Side-chain swaps in an antibody Fv modelled against UPF0235 protein EYP89_03980

Target, EYP89_03980 from Omnitrophica bacterium: MLMRMPKIIRVKVITRAKQNKVVEDKDFLKVYLNAPPQKGKANRRMIEILKEFFKLKKSQIEIIQGKFSSQKLIKINEID

Starting Fv: VH: EVQLVESGGGLVQPGGSLRLSCAASGFTFSDYQIHWVRQAPGKGLEWVAYIWLKVDHQYYADSVKGRFTISADTSKNTAYLQMNSLRAEDTAVYYCARGGDGEFGGPDYFDYWGQGTLVTVSS VL: DIQMTQSPSSLSASVGDRVTITCRASQSISSRLAWYQQKPGKAPKLLIYSASTLQSGVPSRFSGSRSGTDFTLTISSLQPEDFATYYCQQYYFLLPFTFGQGTKVEIK

Predicted complex (target, then binder):
């Protein structure tokens, strides 16, 4: 298993997309959701996508800024 | 203009302590990551730690965890590296460097560096 | 652990030469790679970020490219002020910040 450093990553969420996908941009990660913009649903779907993309547990993924914004700071915590 | 100025380096015995300062100017201090990167004499660069006040976070390299503490004082626009339990292998020039903070927090490369301060750990 | 391997460790070149330095990542880092120049007794200076984007104020003779996990810094026509040590640095998501070991460019 690769060594992981707890880091803050920058995510932009784009709702109402034709498909769920992750695109690596120069400065941030774009997460496209085939979902409406309702914040509770969008955030849960974003977390599932990030979980799969980085092969993480949900408990490692924390929104630390931008909970109600398309632009978010996400902390990736270490496994205990 | 962006400036970073390190201070506090010197000669210290193994097991001793030293605190480095990184005085910043020319940018909004709390918005950017402040990193410490060290370079042993004749060797390459090694990342040590960073602090990012915007989100109240700090991280350390495994080689210094538990011995070094990074902190900051926003009223002085200064970051600090408290180094305890120093070892000979900690001997290096210590640079502070600014990490990116763009609209999305910026990428983790170092666009401005201080001049460095020398720490020598020797009996 | 991710490793960043630079080659060559050193090279000798003349003013006007085209110089190429490579950096290989032990795993994919996308284009999240920076290049730094360091002259003796001075701090590193950022040259390139995102593998190929030139930092403001850096002469256009410097360029960067990527092929998979292999990254290249090129100086198209070496100038006297370019004799220095060059470092790559990866900043991929969730990986520890890691520098290559450096490449020293010396006058022939």
């Amino acid at each position: 298993m690769l060594m992981r450093m707890p880091k803050i990553i920058r995510v932009k969420v784009i709702t109402r997309a034709k498909q769920n996908k992750v695109v690596e941009d120069k400065d941030f990660l774009k997460v496209y959701l085939n979902a409406p913009p309702q914040k509770g649903k969008a955030n849960r779907r974003m977390i599932e996508i990030l979980k799969e993309f980085f092969k993480l547990k949900k408990s490692q993924i924390e929104i630390i800024q931008g909970k109600f914004s398309s632009q978010k700071l996400i902390k990736i915590n270490e496994i205990d | 203009e962006v400036q970073l100025v390190e201070s506090g380096g010197g000669l210290v015995q193994p097991g001793g302590s030293l605190r480095l300062s990184c005085a910043a100017s020319g940018f909004t201090f709390s918005d950017y990551q402040i990193h410490w990167v060290r370079q042993a004499p004749g060797k390459g660069l090694e990342w040590v730690a960073y602090i990012w006040l915007k989100v109240d976070h700090q991280y350390y390299a495994d080689s210094v965890k538990g011995r070094f503490t990074i902190s900051a004082d926003t009223s002085k626009n200064t970051a600090y590296l408290q180094m305890n339990s120093l070892r000979a292998e900690d001997t290096a020039v210590y640079y502070c460097a600014r990490g990116g903070d763009g609209e999305f927090g910026g990428p983790d490369y170092f666009d401005y560096w201080g001049q460095g301060t020398l720490v020598t750990v020797s009996s | 652990d991710i490793q960043m391997t630079q080659s060559p460790s050193s090279l000798s070149a003349s003013v006007g030469d085209r110089v190429t330095i490579t950096c290989r990542a032990s795993q994919s880092i996308s284009s999240r790679l920076a290049w730094y120049q360091q002259k003796p007794g001075k701090a590193p200076k950022l040259l390139i970020y995102s593998a190929s984007t030139l930092q403001s104020g850096v002469p256009s003779r410097f360029s960067g490219s990527r092929s998979g996990t292999d990254f290249t810094l090129t100086i198209s026509s070496l100038q006297p002020e370019d004799f220095a040590t060059y470092y790559c640095q990866q900043y991929y998501f969730l990986l520890p910040f890691t520098f290559g070991q450096g490449t020293k460019v010396e006058i022939k």

The site combines target strands with nearby loops and helix residue F54. Light-chain CDR-L3 lies along target M5 to K7 and covers hydrophobic I9, L29, F54 and I76, while CDR-L1 faces E24 and D25. Heavy-chain CDR-H2 rests on target I8, and CDR-H3 engages R10. Numbering is sequential along each chain.

All structures are computed rather than measured, and each change in binding reflects how a prediction model rates the interface. Each mutant is made from, and compared with, the incumbent, the best design so far.

1. With heavy-chain G100P and light-chain F93L, predicted affinity falls sharply. Light-chain F93 sits against target I9, L29 and F54, a patch leucine may fill less well. Heavy-chain G100 has no stable contact, but proline could distort CDR-H3. The mutant cannot be placed reliably, so both explanations are inferences.

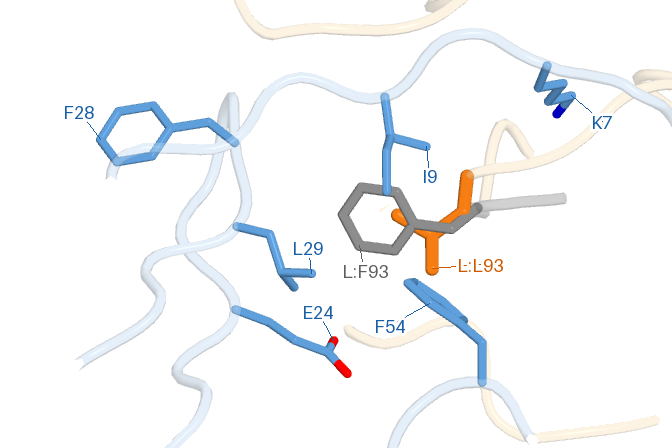
Light-chain F93L is overlaid on the earlier pose near target I9, L29 and F54, with the old side chain gray, the new one orange and target residues blue. Here and below, any dashes link polar atoms that lie close in one sampled model; some don't hold up in repeat predictions, and the text doesn't count them.

2. The mutant with heavy-chain G105T and light-chain L94Y is predicted to bind far less strongly than the incumbent. Light-chain L94 pairs backbones with target M5 and nestles against F54 and I76, whereas heavy-chain G105 only grazes target R10. No dependable structure results; either larger side chain could crowd its surroundings.

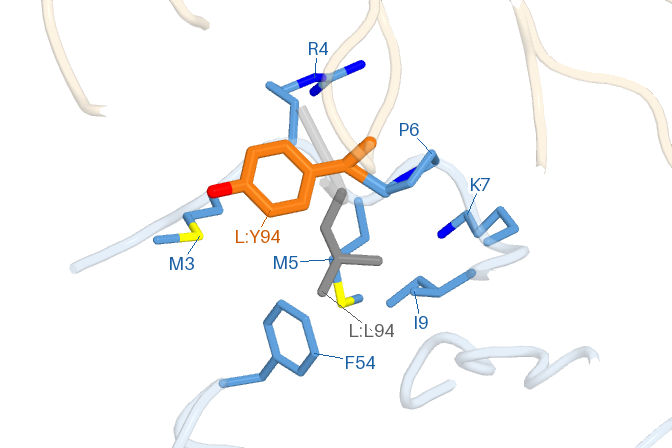
Light-chain L94Y is shown with target M5, I9 and F54.

3. The heavy-chain F104L, light-chain Y92L mutant shows much poorer computed binding. The original phenylalanine lies against target R10 and Q71, and the tyrosine hydrogen-bonds to target E24. Leucine offers neither a flat ring nor a hydroxyl, which may matter, although the new contacts are uncertain.

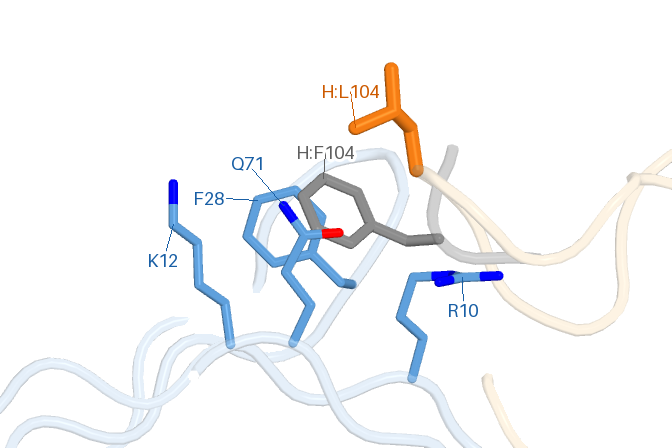
Heavy-chain F104L is shown with target R10, F28 and Q71.

4. Light-chain T53N with Y91T: probably a worse binder, by prediction. Light-chain T53 hydrogen-bonds to target K26. Light-chain Y91 merely brushes target K7, though its ring might support neighbouring loops. Without a trustworthy pose, the cause remains open.

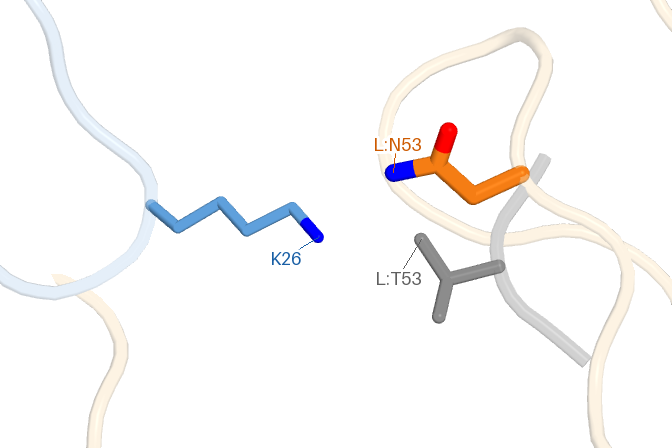
Light-chain T53N is shown with target K26.

5. When heavy-chain Q33T and V55S enter the binder, expected affinity drops steeply. The valine contacts target I8 and I64, while the glutamine hardly reaches target R10. Polar serine plausibly suits the two isoleucines poorly, but the mutant's placement is unresolved.

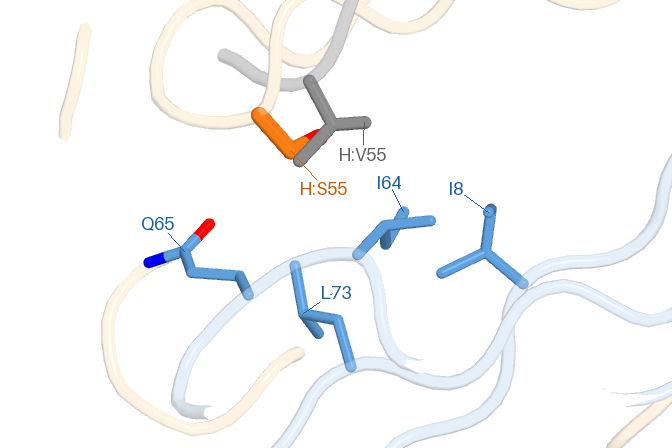
Heavy-chain V55S is shown with target I8, I64 and L73.

6. In the model, heavy-chain F104Y with light-chain L94R seems to bind far more weakly than the incumbent. No credible pose emerges. Arginine would bring charge to the hydrophobic contact with target F54 and I76, and tyrosine would add a hydroxyl to the ring beside target R10 and Q71. Either could be responsible.

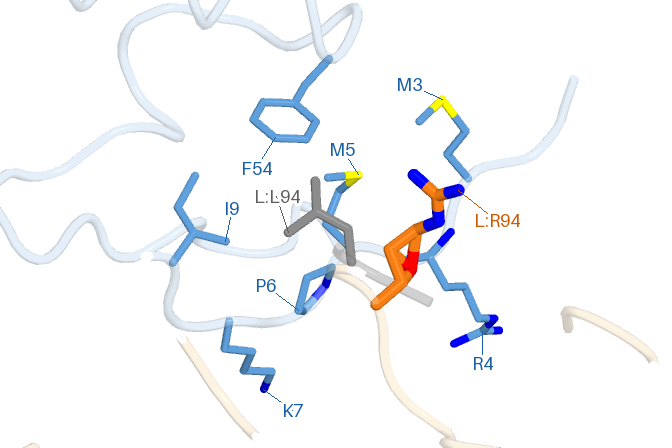
Light-chain L94R is shown with target M5, K7 and F54.

7. The light-chain R32Y, Y92R, F93Y mutant shows essentially unchanged predicted binding. Light-chain Y32 keeps the hydrogen bond to the target D25 backbone and adds contact with E24. Light-chain R92 replaces a hydrogen bond to target E24 with a salt bridge, and light-chain Y93 covers the same patch as phenylalanine. The backbone bond between light-chain L94 and target M5 disappears, so gains and losses may cancel. The incumbent stays.

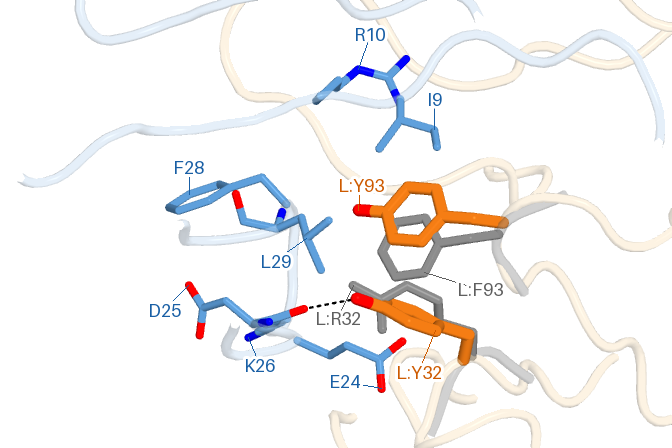
Light-chain F93Y and R32Y are shown with target I9, E24, D25 and L29.

8. Heavy-chain H57E with F104Y: probably a much worse binder, as modelled. Glutamate puts a charge where histidine touches target I8, and the new arrangement is uncertain. F104Y, beside target R10 and Q71, also occurs in mutant 6, which casts suspicion on its hydroxyl without isolating it.

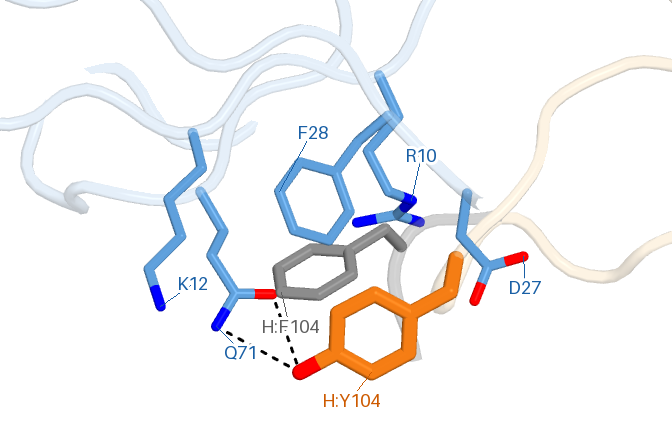
Heavy-chain F104Y is shown with target R10, F28 and Q71.

9. With light-chain L94Y, P96F and F97I, computed affinity falls. In the incumbent, the leucine meets target F54 and I76, the proline skims M3 and M5, and the phenylalanine rests on M5 and K7. The swaps may reshape CDR-L3, but no reliable structure confirms this.

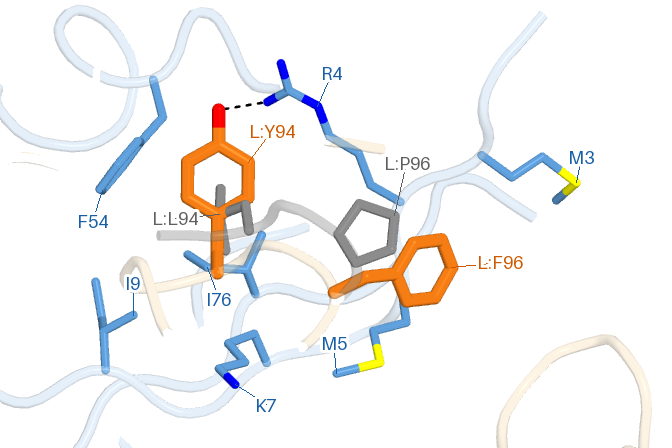
Light-chain L94Y and P96F are shown with target M3, M5, F54 and I76.

10. The light-chain Y92F, F93Y mutant is expected to bind far less strongly than the incumbent. Its pose is unsettled. Because mutant 7 tolerates F93Y, the likelier cause is that phenylalanine at light-chain 92 cannot hydrogen-bond to target E24, although the accompanying swaps differ.

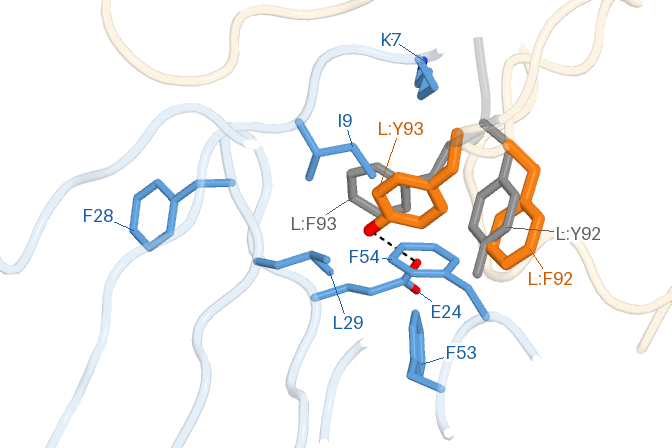
Light-chain F93Y and Y92F are shown with target I9, E24 and F54.

11. The heavy-chain G106T, light-chain R32F mutant shows better modelled binding and becomes the incumbent. Light-chain F32 gives up arginine's hydrogen bond to the target D25 backbone and lies across D25, K26 and D27. Heavy-chain T106 keeps the backbone bond to target R10. Nearby, heavy-chain G105 gains a backbone bond to target D27, heavy-chain P107 also meets D27, and heavy-chain F104 reaches target V11. This broader fit may outweigh the lost contact between heavy-chain W52 and target L73.

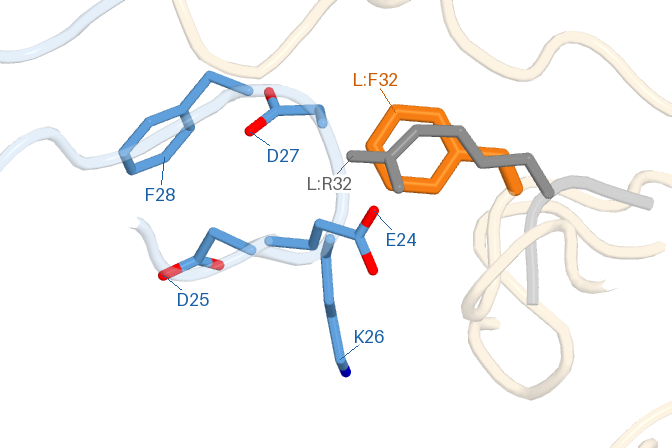
Light-chain R32F is shown with target D25, K26 and D27.

12. Heavy-chain D56E with light-chain S30T: probably a worse binder, by computation. Neither acid touches the target consistently, and threonine contacts target E24 as serine does. The cost may be indirect: heavy-chain G105 loses its bond to target D27, although light-chain S50 gains one and light-chain L94 reaches target R4.

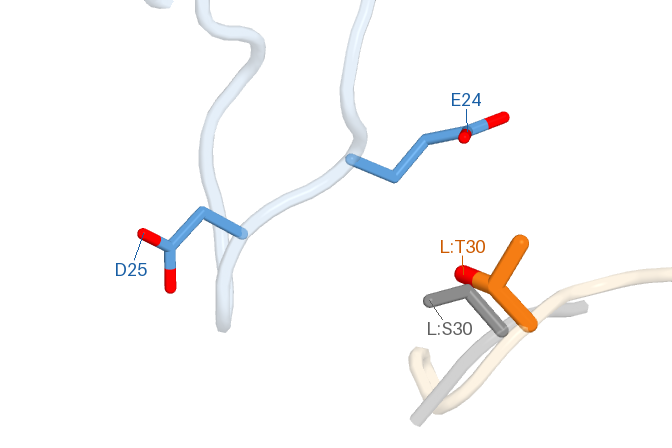
Light-chain S30T is shown with target E24 and D25.

13. When heavy-chain W52F and light-chain F32Y and F97W are introduced, predicted affinity rises, and all three carry forward. Light-chain Y32 retains the ring contacts and adds hydrogen bonds to the target backbone at D25 and F28, a plausible but unisolated contribution. Heavy-chain F52 still covers target I8, and light-chain W97 still covers target M5 and K7. Heavy-chain H57 now reaches target K75 and light-chain P96 meets target M3, while heavy-chain T106 loses its bond to target R10.

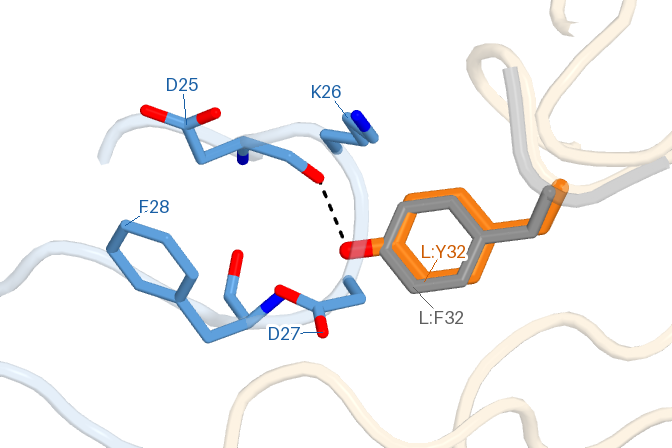
Light-chain F32Y is shown with target D25, K26, D27 and F28.

14. The light-chain F93P, L95T mutant appears in the model to bind far less strongly than the incumbent. Phenylalanine spans target I9, F28, L29 and F54, whereas proline reaches only I9. Threonine preserves the backbone bond to target K7, so the uncovered patch is the likelier cause. Hydrogen bonds from heavy-chain G105 to target D27 and from light-chain Y32 to target D25 also vanish.

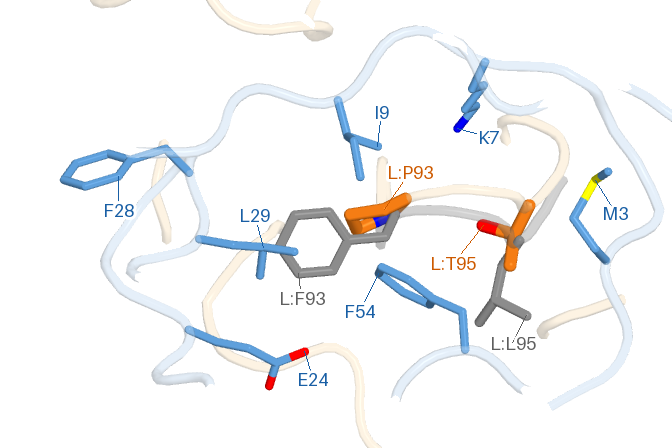
Light-chain F93P and L95T are shown with target K7, I9, L29 and F54.

15. The heavy-chain T106L, light-chain W97P mutant shows much poorer predicted binding. Leucine makes fuller contact with target D27, but proline scarcely meets target M5, where tryptophan covers both M5 and K7. Heavy-chain F104 also leaves target V11 and F28. These losses apparently outweigh gains that include a salt bridge from heavy-chain D108 to target K7.

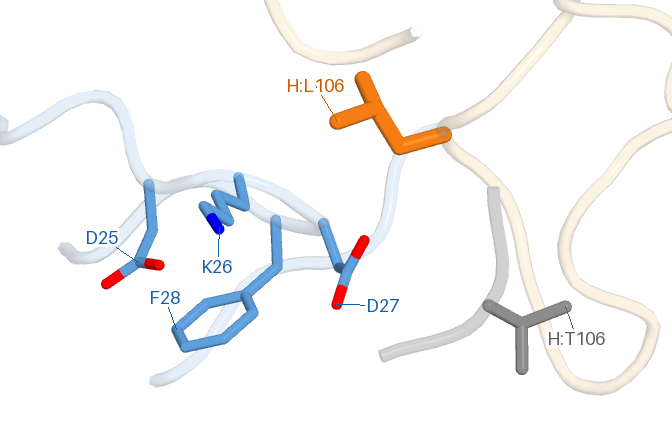
Heavy-chain T106L is shown near target D27 and F28, with the old binder overlaid on the new pose.

16. Heavy-chain K54R with H57F: probably a better binder, by prediction, and the new incumbent. Lysine has no lasting contact, whereas arginine hydrogen-bonds to target Q65, perhaps through its longer reach. Phenylalanine keeps histidine's contacts with target P6, K7 and K75 but forfeits a hydrogen bond to the I76 backbone. Neither swap can be credited alone.

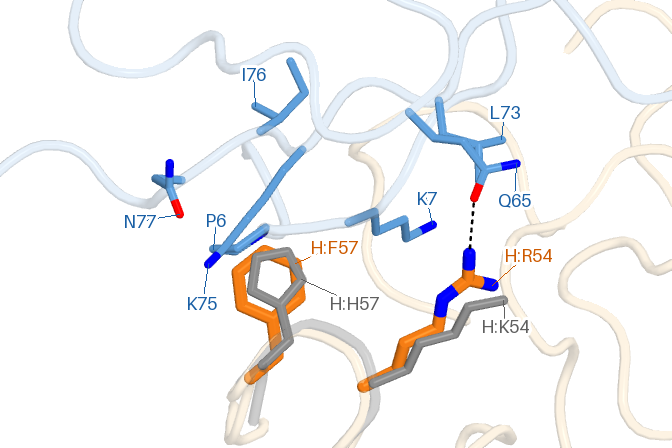
Heavy-chain H57F and K54R are shown with target P6, K7, Q65 and K75.

17. With heavy-chain Y50M and E103D, modelled affinity falls steeply. The tyrosine hydrogen-bonds to the target P6 backbone, and the glutamate to target Q65. Methionine lacks the hydroxyl and aspartate may be too short, though the mutant's geometry is too uncertain to tell.

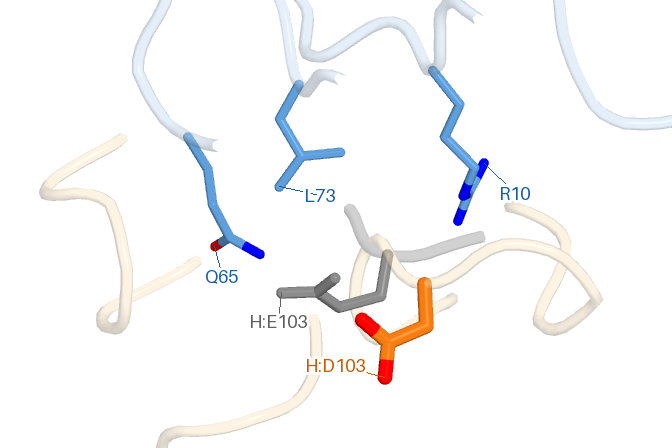
Heavy-chain E103D is shown with target R10, Q65 and L73.

The best design is mutant 16, predicted to bind far better than the start, with a confidently modelled interface. It carries heavy-chain W52F, K54R, H57F and G106T, and light-chain R32Y and F97W.

Final Fv: VH: EVQLVESGGGLVQPGGSLRLSCAASGFTFSDYQIHWVRQAPGKGLEWVAYIFLRVDFQYYADSVKGRFTISADTSKNTAYLQMNSLRAEDTAVYYCARGGDGEFGTPDYFDYWGQGTLVTVSS VL: DIQMTQSPSSLSASVGDRVTITCRASQSISSYLAWYQQKPGKAPKLLIYSASTLQSGVPSRFSGSRSGTDFTLTISSLQPEDFATYYCQQYYFLLPWTFGQGTKVEIK

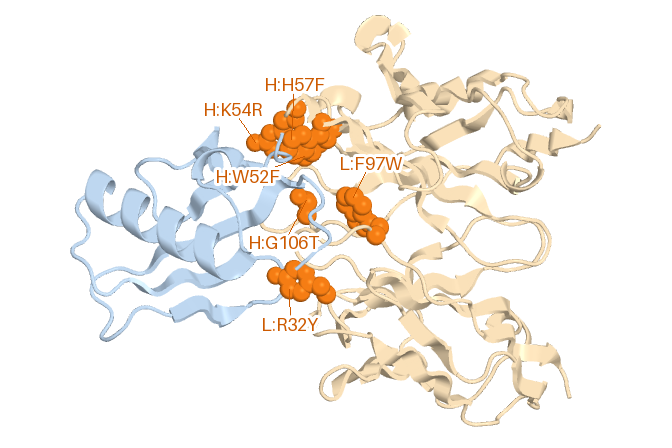
The final complex is shown with the target pale blue, the binder pale orange and side chains that differ from the start as orange spheres.

The predictions favor aromatic packing framed by hydrogen bonds. On the light chain, they favor a ring at 93 over target I9, F28, L29 and F54, leucine at 94 beside target F54 and I76, and a large aromatic at 97 against target M5 and K7. Light-chain 92 appears to need a donor for target E24, such as tyrosine or arginine, and tyrosine at light-chain 32 suits the target's D25 to F28 loop.

On the heavy chain, the favored design places F104 and acidic D108 against target R10, hydrophobic side chains at 52 and 55 on target I8, and a ring at 57 by target P6 and K75. Heavy-chain R54 and E103 hydrogen-bond to target Q65, and heavy-chain Y50 to the target backbone.

Since every mutant combines swaps, preferences at single positions remain inferences. The predictions argue against replacing contact rings with proline or leucine, placing charged or small polar side chains on hydrophobic contacts, and disturbing the backbone bond from heavy-chain G105 to target D27.